Client: What surface of the YwpF-like protein from Bacilli does my 65-residue minibinder cover?

Target: MKTFKMISINIFHEGKFHDYPLIDGIIINQENSHRMWILEMFIEGKHKSFFEAKMSKDELIETKVVISYPENEPAAFHVAIMNVKQIGENISVLMKGRLKRARSQYAEQLLEQLIDEGLSGQELLGKFESDMRSRPRLKKDRQNEELTKK

Starting binder: NEMEVLRERLGEALRFMYVAAVYQDEAKFKRYLREFARLLRKVGDDPEARRRAERLAEWFGAKLQ

Modelled complex:
């Protein structure tokens, strides 16, 4: 297992990403066959009811997390809230989930989509090369946005 | 070196404490908390790891010693 500092976290709800200022934050890559990560955010206690509601509904939450250094690009995680605990005036929120980009990169997702559309051989290669230049939005990206819109 | 190995083992104990906390396994958590405390005494000081372990211990009404 490997541990990383969580520098910042933004959580998608009500149609946009919201910043949750961290008192402390940690990310653990379990490095198991399920590619599961553990996240903790230690934040102000005023958010307790919100995260308890997410936990009770077993809702998957889209997050953007800056890992280790402030200058790093945000990583996307899809997480479930596992536990919420009041500690003084604050809460500890334990989450588990998958790194969205660790499953696929744009190139890999594009290739999968083109294969699913029935392309092969030189047609696949030509379309893949063209789409890598133009970077069209993938079907998977549109479906994810549709599911998270409110 | 030996200190580097001890710090790695301390971090591992903390990671297993997080796993146990996520799955609400109190017995496993308390076992790793004891191992963490033992390693912390050998390492001397790791205030970030200590604060995290103390925070997690509150989940089970336990204390780091």
């Amino acid at each position: 297992m490997k541990t990383f500092k969580m520098i910042s976290i933004n959580i998608f709800h009500e149609g946009k990403f919201h910043d949750y200022p961290l008192i402390d934050g940690i990310i653990i890559n379990q490095e198991n066959s399920h590619r599961m990560w553990i996240l903790e955010m230690f934040i102000e206690g005023k958010h307790k009811s919100f995260f308890e509601a997410k936990m009770s509904k077993d809702e998957l939450i889209e997050t953007k997390v800056v890992i280790s250094y402030p200058e790093n690009e945000p990583a996307a995680f899809h997480v479930a809230i596992m536990n919420v605990k009041q500690i003084g005036e604050n809460i500890s929120v334990l989450m588990k989930g998958r790194l969205k980009r660790a499953r696929s990169q744009y190139a890999e997702q594009l290739l999968e989509q083109l294969i699913d559309e029935g392309l092969s051989g030189q047609e696949l290669l030509g379309k893949f090369e063209s789409d890598m230049r133009s970077r069209p939005r993938l079907k998977k990206d549109r479906q994810n946005e549709e599911l998270t819109k409110k | 070196n030996e200190m580097e190995v001890l710090r790695e083992r301390l971090g591992e104990a903390l990671r297993f404490m997080y796993v146990a906390a996520v799955y609400q396994d109190e017995a496993k958590f308390k076992r790793y908390l004891r191992e963490f405390a033992r390693l912390l005494r050998k390492v001397g000081d790791d205030p970030e790891a200590r604060r995290r372990a103390e925070r997690l211990a509150e989940w089970f009404g336990a204390k780091l010693q």

Consultant: Mostly a face of β-strands. The target's I26, I28, I38, F42 and L94 form a hydrophobic patch, with acidic D24 and E40 beside it. The binder's first and third helices lie across this face, reaching the target's N-terminus and its stretch from M82 to I87. All structures and binding effects here come from computation, not measurement.

Client: Does R52D strengthen binding to the target?

Consultant: No, predicted binding gets much weaker. In the parent, meaning the best design so far, R52 on the third helix forms a salt bridge with target D24, hydrogen-bonds to the G25 backbone and rests against I26. The mutant has no reliable placement, plausibly because aspartate puts a negative charge beside D24.

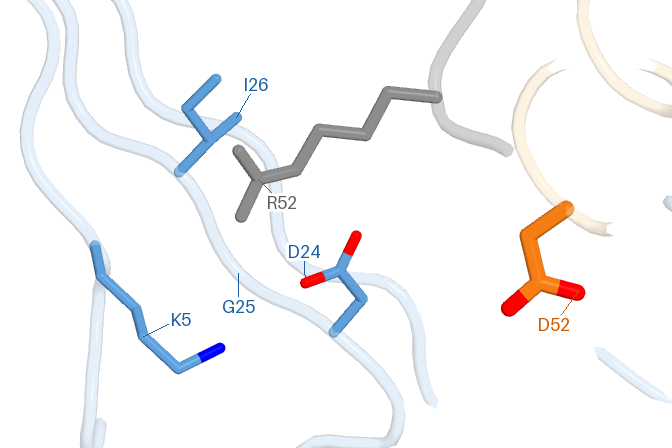
R52D is overlaid on the parent's pose near target K5, D24, G25 and I26, with the old side chain gray, the new one orange and target residues blue. Each close-up shows one of several predicted models, with close polar atoms joined by dashes; only those that persist from model to model count as bonds in the text.

Client: I only have budget for improvements. Does R55W qualify?

Consultant: It doesn't; computed binding drops sharply. Binder R55, a turn further along, pairs with target D24 and E40 while lying against F42 and I87. Tryptophan is bulky and cannot form those salt bridges, which may be why no convincing complex emerges.

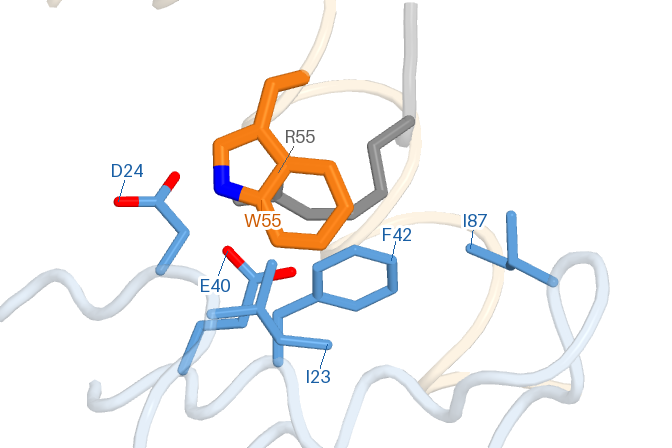
R55W is overlaid on the parent's pose near target D24, E40, F42 and I87.

Client: Does R52L hurt binding?

Consultant: Yes, it is predicted to hurt badly, leaving the binder's position uncertain. Leucine could suit target I26, but it offers nothing to D24 or the G25 backbone, so hydrophobic contact alone seems insufficient here.

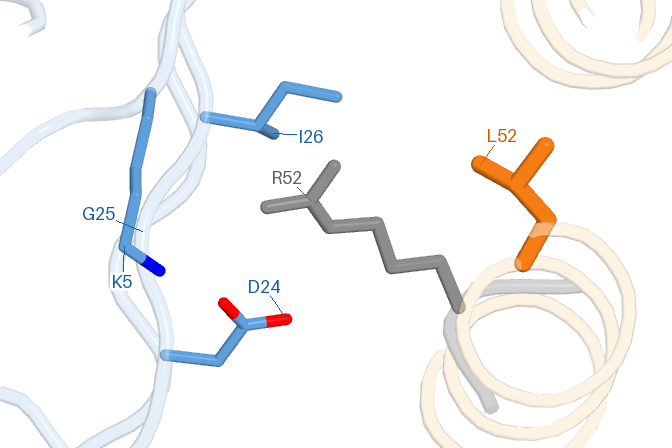
R52L is overlaid on the parent's pose beside target D24, G25 and I26.

Client: Is binding any stronger with R52Q?

Consultant: No, it is modelled as far weaker, again without a dependable pose. Glutamine can hydrogen-bond, but it is shorter than arginine and neutral. Acidic, hydrophobic and polar replacements all lose, suggesting that this position needs a positive charge reaching target D24.

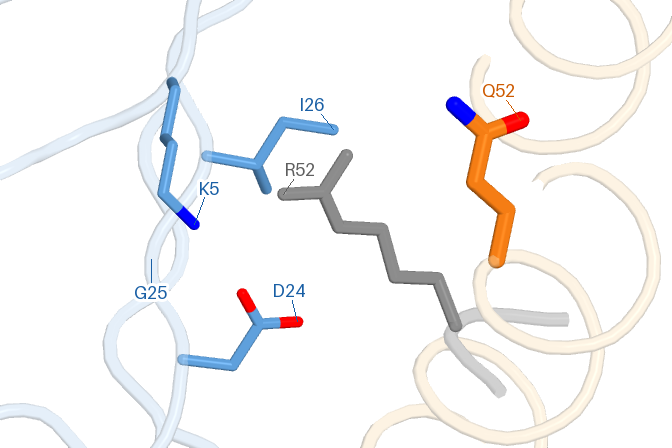
R52Q is overlaid on the parent's pose by target K5, D24, G25 and I26.

Client: Does Q24Y earn a place in my budget?

Consultant: It does; predicted binding goes up. Binder Q24, in the loop after the first helix, touches and hydrogen-bonds to target N83. Tyrosine instead lies against M82 and bonds to its backbone, perhaps anchoring the loop better by covering a nonpolar side chain. Elsewhere, binder R55 gains contact with target S92, and binder R52 loses its bond to target G25. This design becomes the parent.

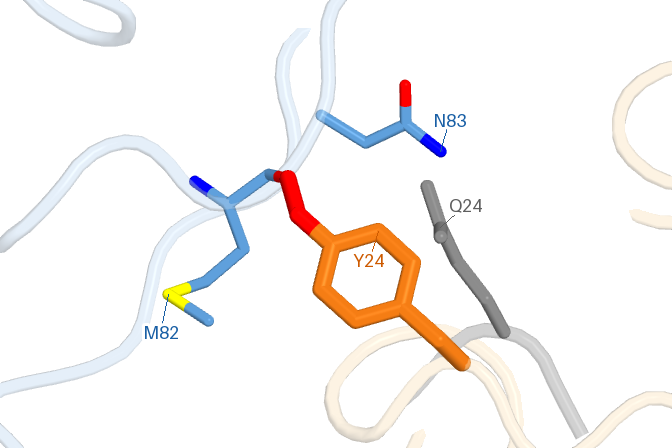
Q24Y is shown with target M82 and N83.

Client: Does Y18E do any harm?

Consultant: Yes, expected binding falls steeply, and the binder cannot be placed with confidence. Its Y18, on the first helix, sits among target I26, I28, I38 and L94 and hydrogen-bonds to E40. Glutamate would probably bury a charge in that greasy patch, next to another acid.

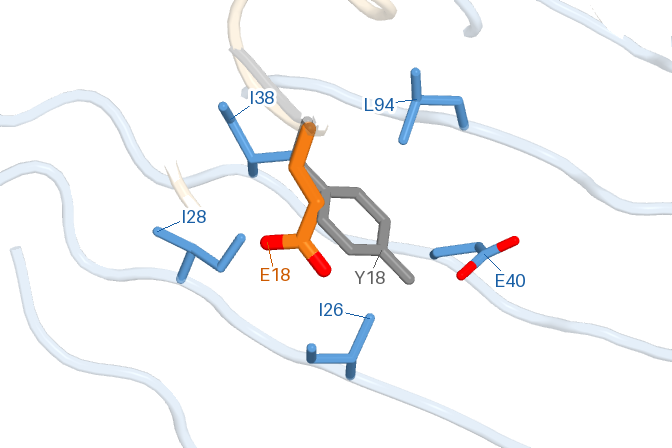
Y18E is overlaid on the parent's pose among target I26, I28, I38, E40 and L94.

Client: Do A21Y, E58D and W59N together strengthen binding?

Consultant: No, computed binding is much weaker, with no trustworthy pose. In the parent, A21 only grazes target L94, E58 touches target I87, and W59 covers target N83, K85, S92 and L94. Losing the large ring could be costly, as could crowding from tyrosine, but the mutations' effects cannot be separated.

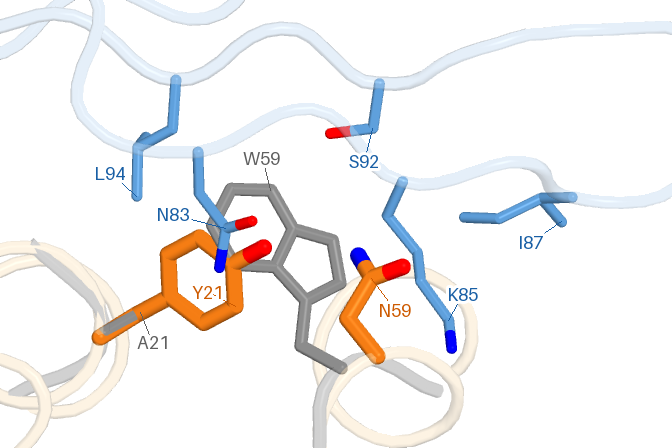
W59N and A21Y are overlaid on the parent's pose near target N83, K85, S92 and L94.

Client: Is V22Q worth paying for?

Consultant: It isn't; predicted binding goes far down. Binder V22, on the first helix, nestles against target I38, L94 and K96. With glutamine the binder moves, and the new residue hydrogen-bonds to target S104 and, through its backbone, R98. Binder Y24 loses target M82, and binder R55 loses target S92. The original niche appears to prefer a compact nonpolar residue.

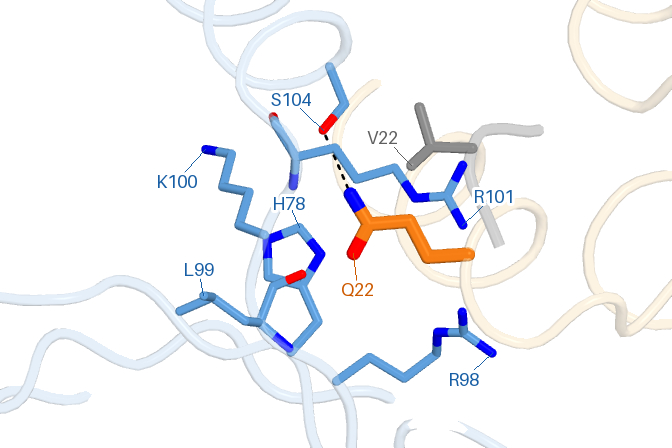
V22Q is shown near target R98 and S104, with the parent overlaid on the new pose.

Client: Does R15E hurt?

Consultant: Yes, modelled binding suffers greatly. Binder R15, on the first helix, hydrogen-bonds to target T3 and the M1 backbone and touches K2 and I28. Glutamate still bonds to T3, adding its backbone, but gives up the M1 bond and K2 contact. Binder Y24 also stops resting on target M82. These modest changes don't fully explain so large a loss.

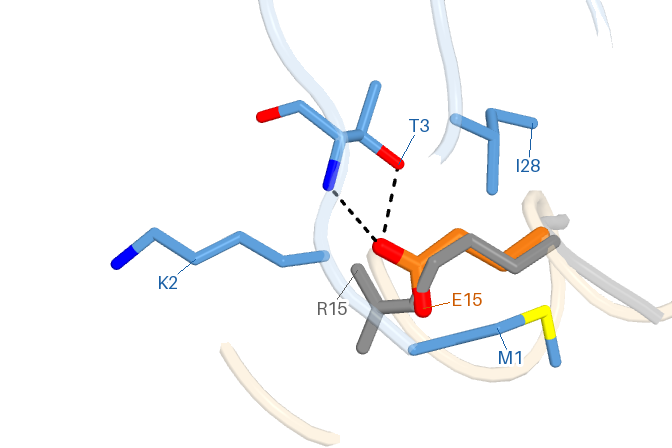
R15E is shown with target M1, K2, T3 and I28.

Client: Does combining R52Q, R55F and E58M strengthen binding?

Consultant: No, it is predicted to be far weaker, and no clear pose is found. This removes the arginines that pair with target D24 and E40, and alters the residue touching target I87. R52Q is already damaging alone, so this says little about the other mutations.

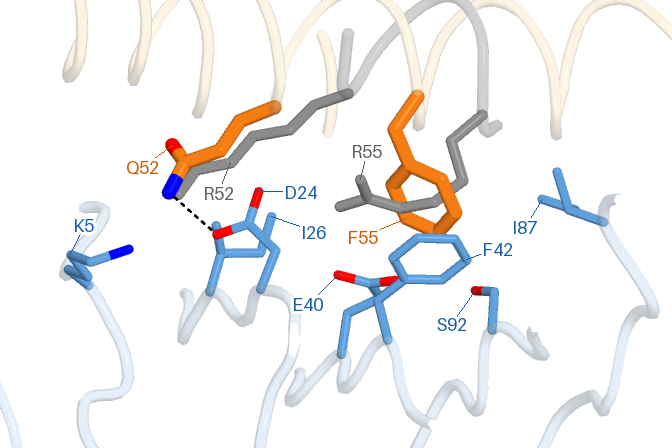
R55F and R52Q are shown with target D24, I26, E40 and F42.

Client: Does W59F qualify for the budget?

Consultant: It qualifies; computed binding rises. On the third helix, phenylalanine keeps tryptophan's contacts with target N83, K85, S92 and L94 and adds V84, while binder E58 gains target K85. The smaller ring may sit more snugly against the strands. W59F joins Q24Y in the parent.

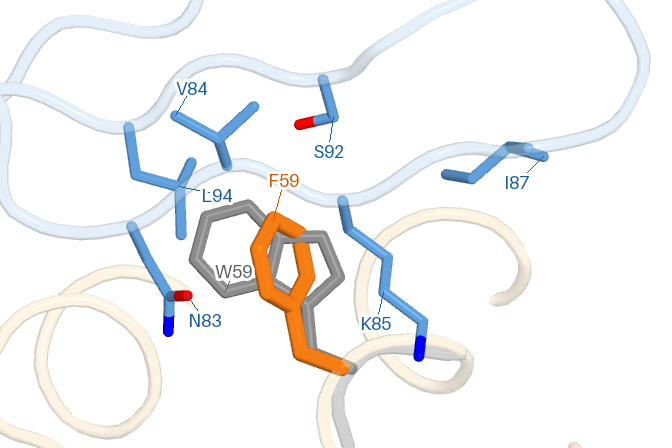
W59F is shown with target N83, V84, K85, S92 and L94.

Client: Does V19E damage binding?

Consultant: Yes, severely in the prediction, which gives no settled arrangement. Binder V19, on the first helix, touches target M1 and I38. Those nonpolar side chains would probably do little to compensate a carboxylate for losing its surrounding water.

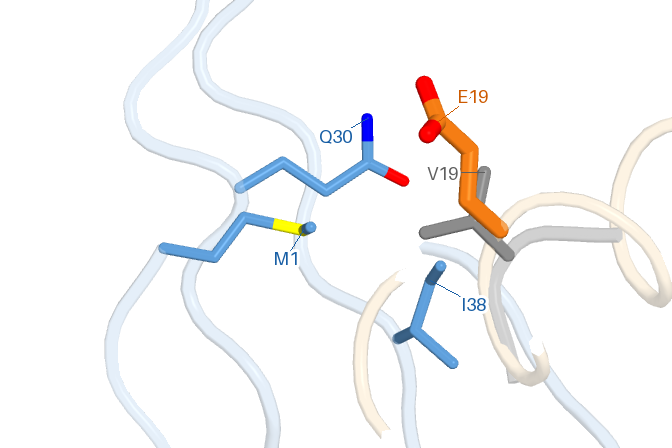
V19E is overlaid on the parent's pose near target M1, Q30 and I38.

Client: Do R15Y, Y24Q and E58D make binding stronger?

Consultant: No, expected binding is much weaker. Binder Y15 touches target M1, I28 and Q30 but lacks arginine's hydrogen bonds. Y24Q undoes the earlier gain, leaving target M82 and bonding to N83. Binder D58 keeps its neighbours and bonds through its backbone to target K85, as binder A21 now does to target N83, while binder F16 and V19 lose target M1. A looser hold on the N-terminus may contribute, though no single mutation can be blamed.

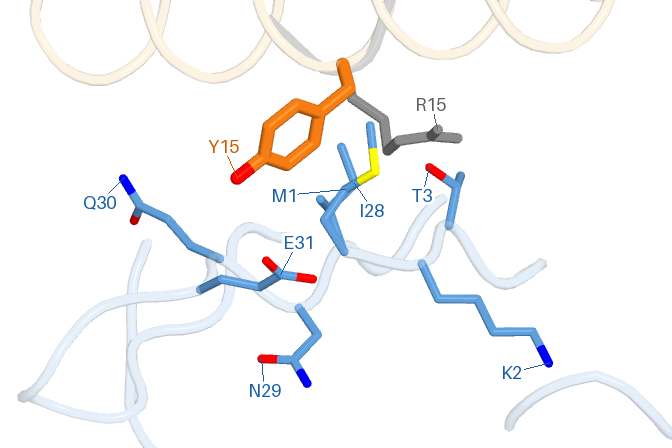
R15Y is shown with target M1, T3, I28 and Q30.

Client: Would R15Q, Y23F and Y24R together justify the expense?

Consultant: They would; predicted binding goes up. Binder Q15 keeps the hydrogen bonds to target T3 and the M1 backbone, though not the K2 contact. Binder F23, ending the first helix, leans on target K96 as tyrosine does. Binder R24 gives up the ring's packing but keeps the bond to the target's M82 backbone and adds one to N83. Binder V19 loses target M1 and I38. Hydrogen bonding may outweigh the lost packing, but the credit belongs to the set, and all three enter the parent.

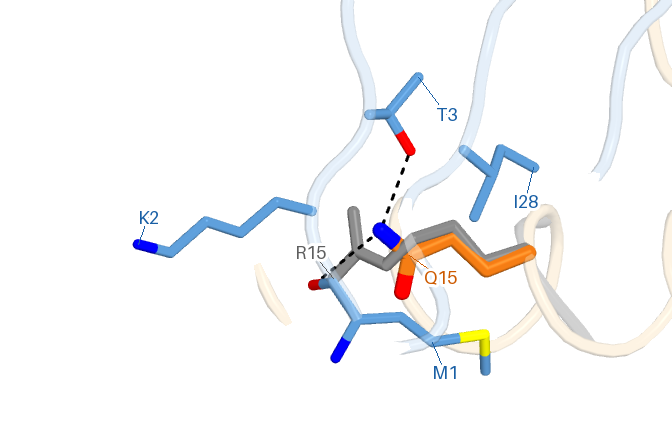
R15Q is shown with target M1, K2, T3 and I28.

Client: Do Q15Y, F16I and F59L hurt binding?

Consultant: Yes, computed binding falls a long way, and the binder shifts. Its Y15 again touches target M1, I28 and Q30 without hydrogen bonds. I16 has no lasting contact where F16 meets target M1, and L59 retains only target K85. Binder L56 and E58 also lose target L94 and K85, respectively. Both helices seem less well seated, but each mutation's share is unknown.

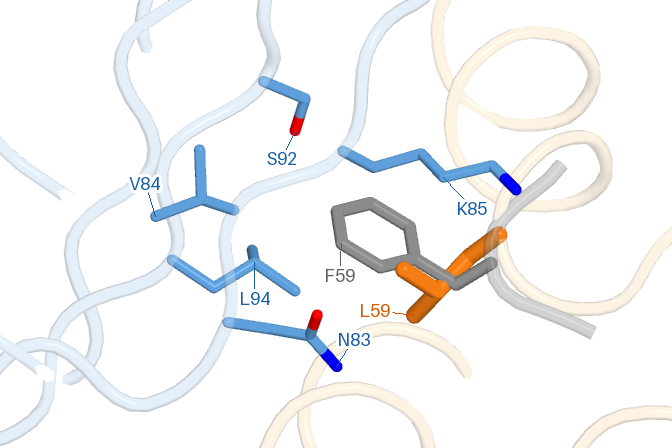
F59L is shown with target N83, V84, K85, S92 and L94.

Client: Does R55L strengthen binding?

Consultant: No, modelled binding gets far weaker. The parent's R55 bridges target D24 and E40 and lies along F42, I87 and S92. Leucine keeps no consistent contact, and the binder changes position. Together with R55W, this suggests that hydrophobic bulk cannot replace arginine's charge and reach.

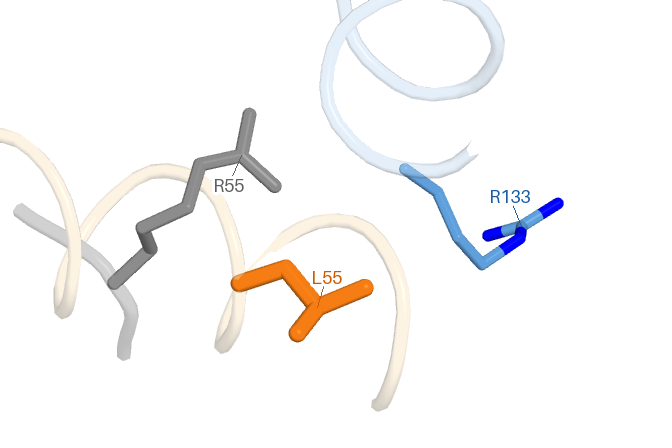
R55L is shown near target R133, with the parent overlaid on the new pose.

Client: Which design is best overall?

Consultant: The one carrying R15Q, Y23F, Q24R and W59F relative to the start. It is predicted to bind far better than the starting binder, and its interface is modelled with confidence.

Final binder: NEMEVLRERLGEALQFMYVAAVFRDEAKFKRYLREFARLLRKVGDDPEARRRAERLAEFFGAKLQ

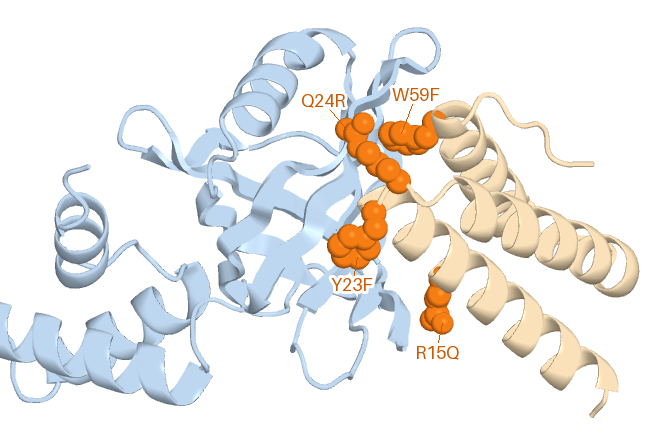
The final complex shows the target in pale blue and the binder in pale orange, with side chains that differ from the start as orange spheres.

Client: So what does this target want from a binder?

Consultant: The predictions favor arginines at binder positions 52 and 55, both pairing with target D24 and the latter also with E40. Over the hydrophobic patch they favor binder Y18, whose ring packs while its hydroxyl bonds to target E40, and a compact nonpolar residue such as V22. Position 59 does best with an aromatic ring, phenylalanine ahead of tryptophan.

At the edges, they favor side chains that donate hydrogen bonds to the target's backbone: glutamine or arginine at binder position 15 for target M1, and tyrosine or arginine at position 24 for target M82. They argue against acids at binder positions 15, 18, 19 and 52, glutamine at 22, and trading either R52 or R55 for a neutral side chain.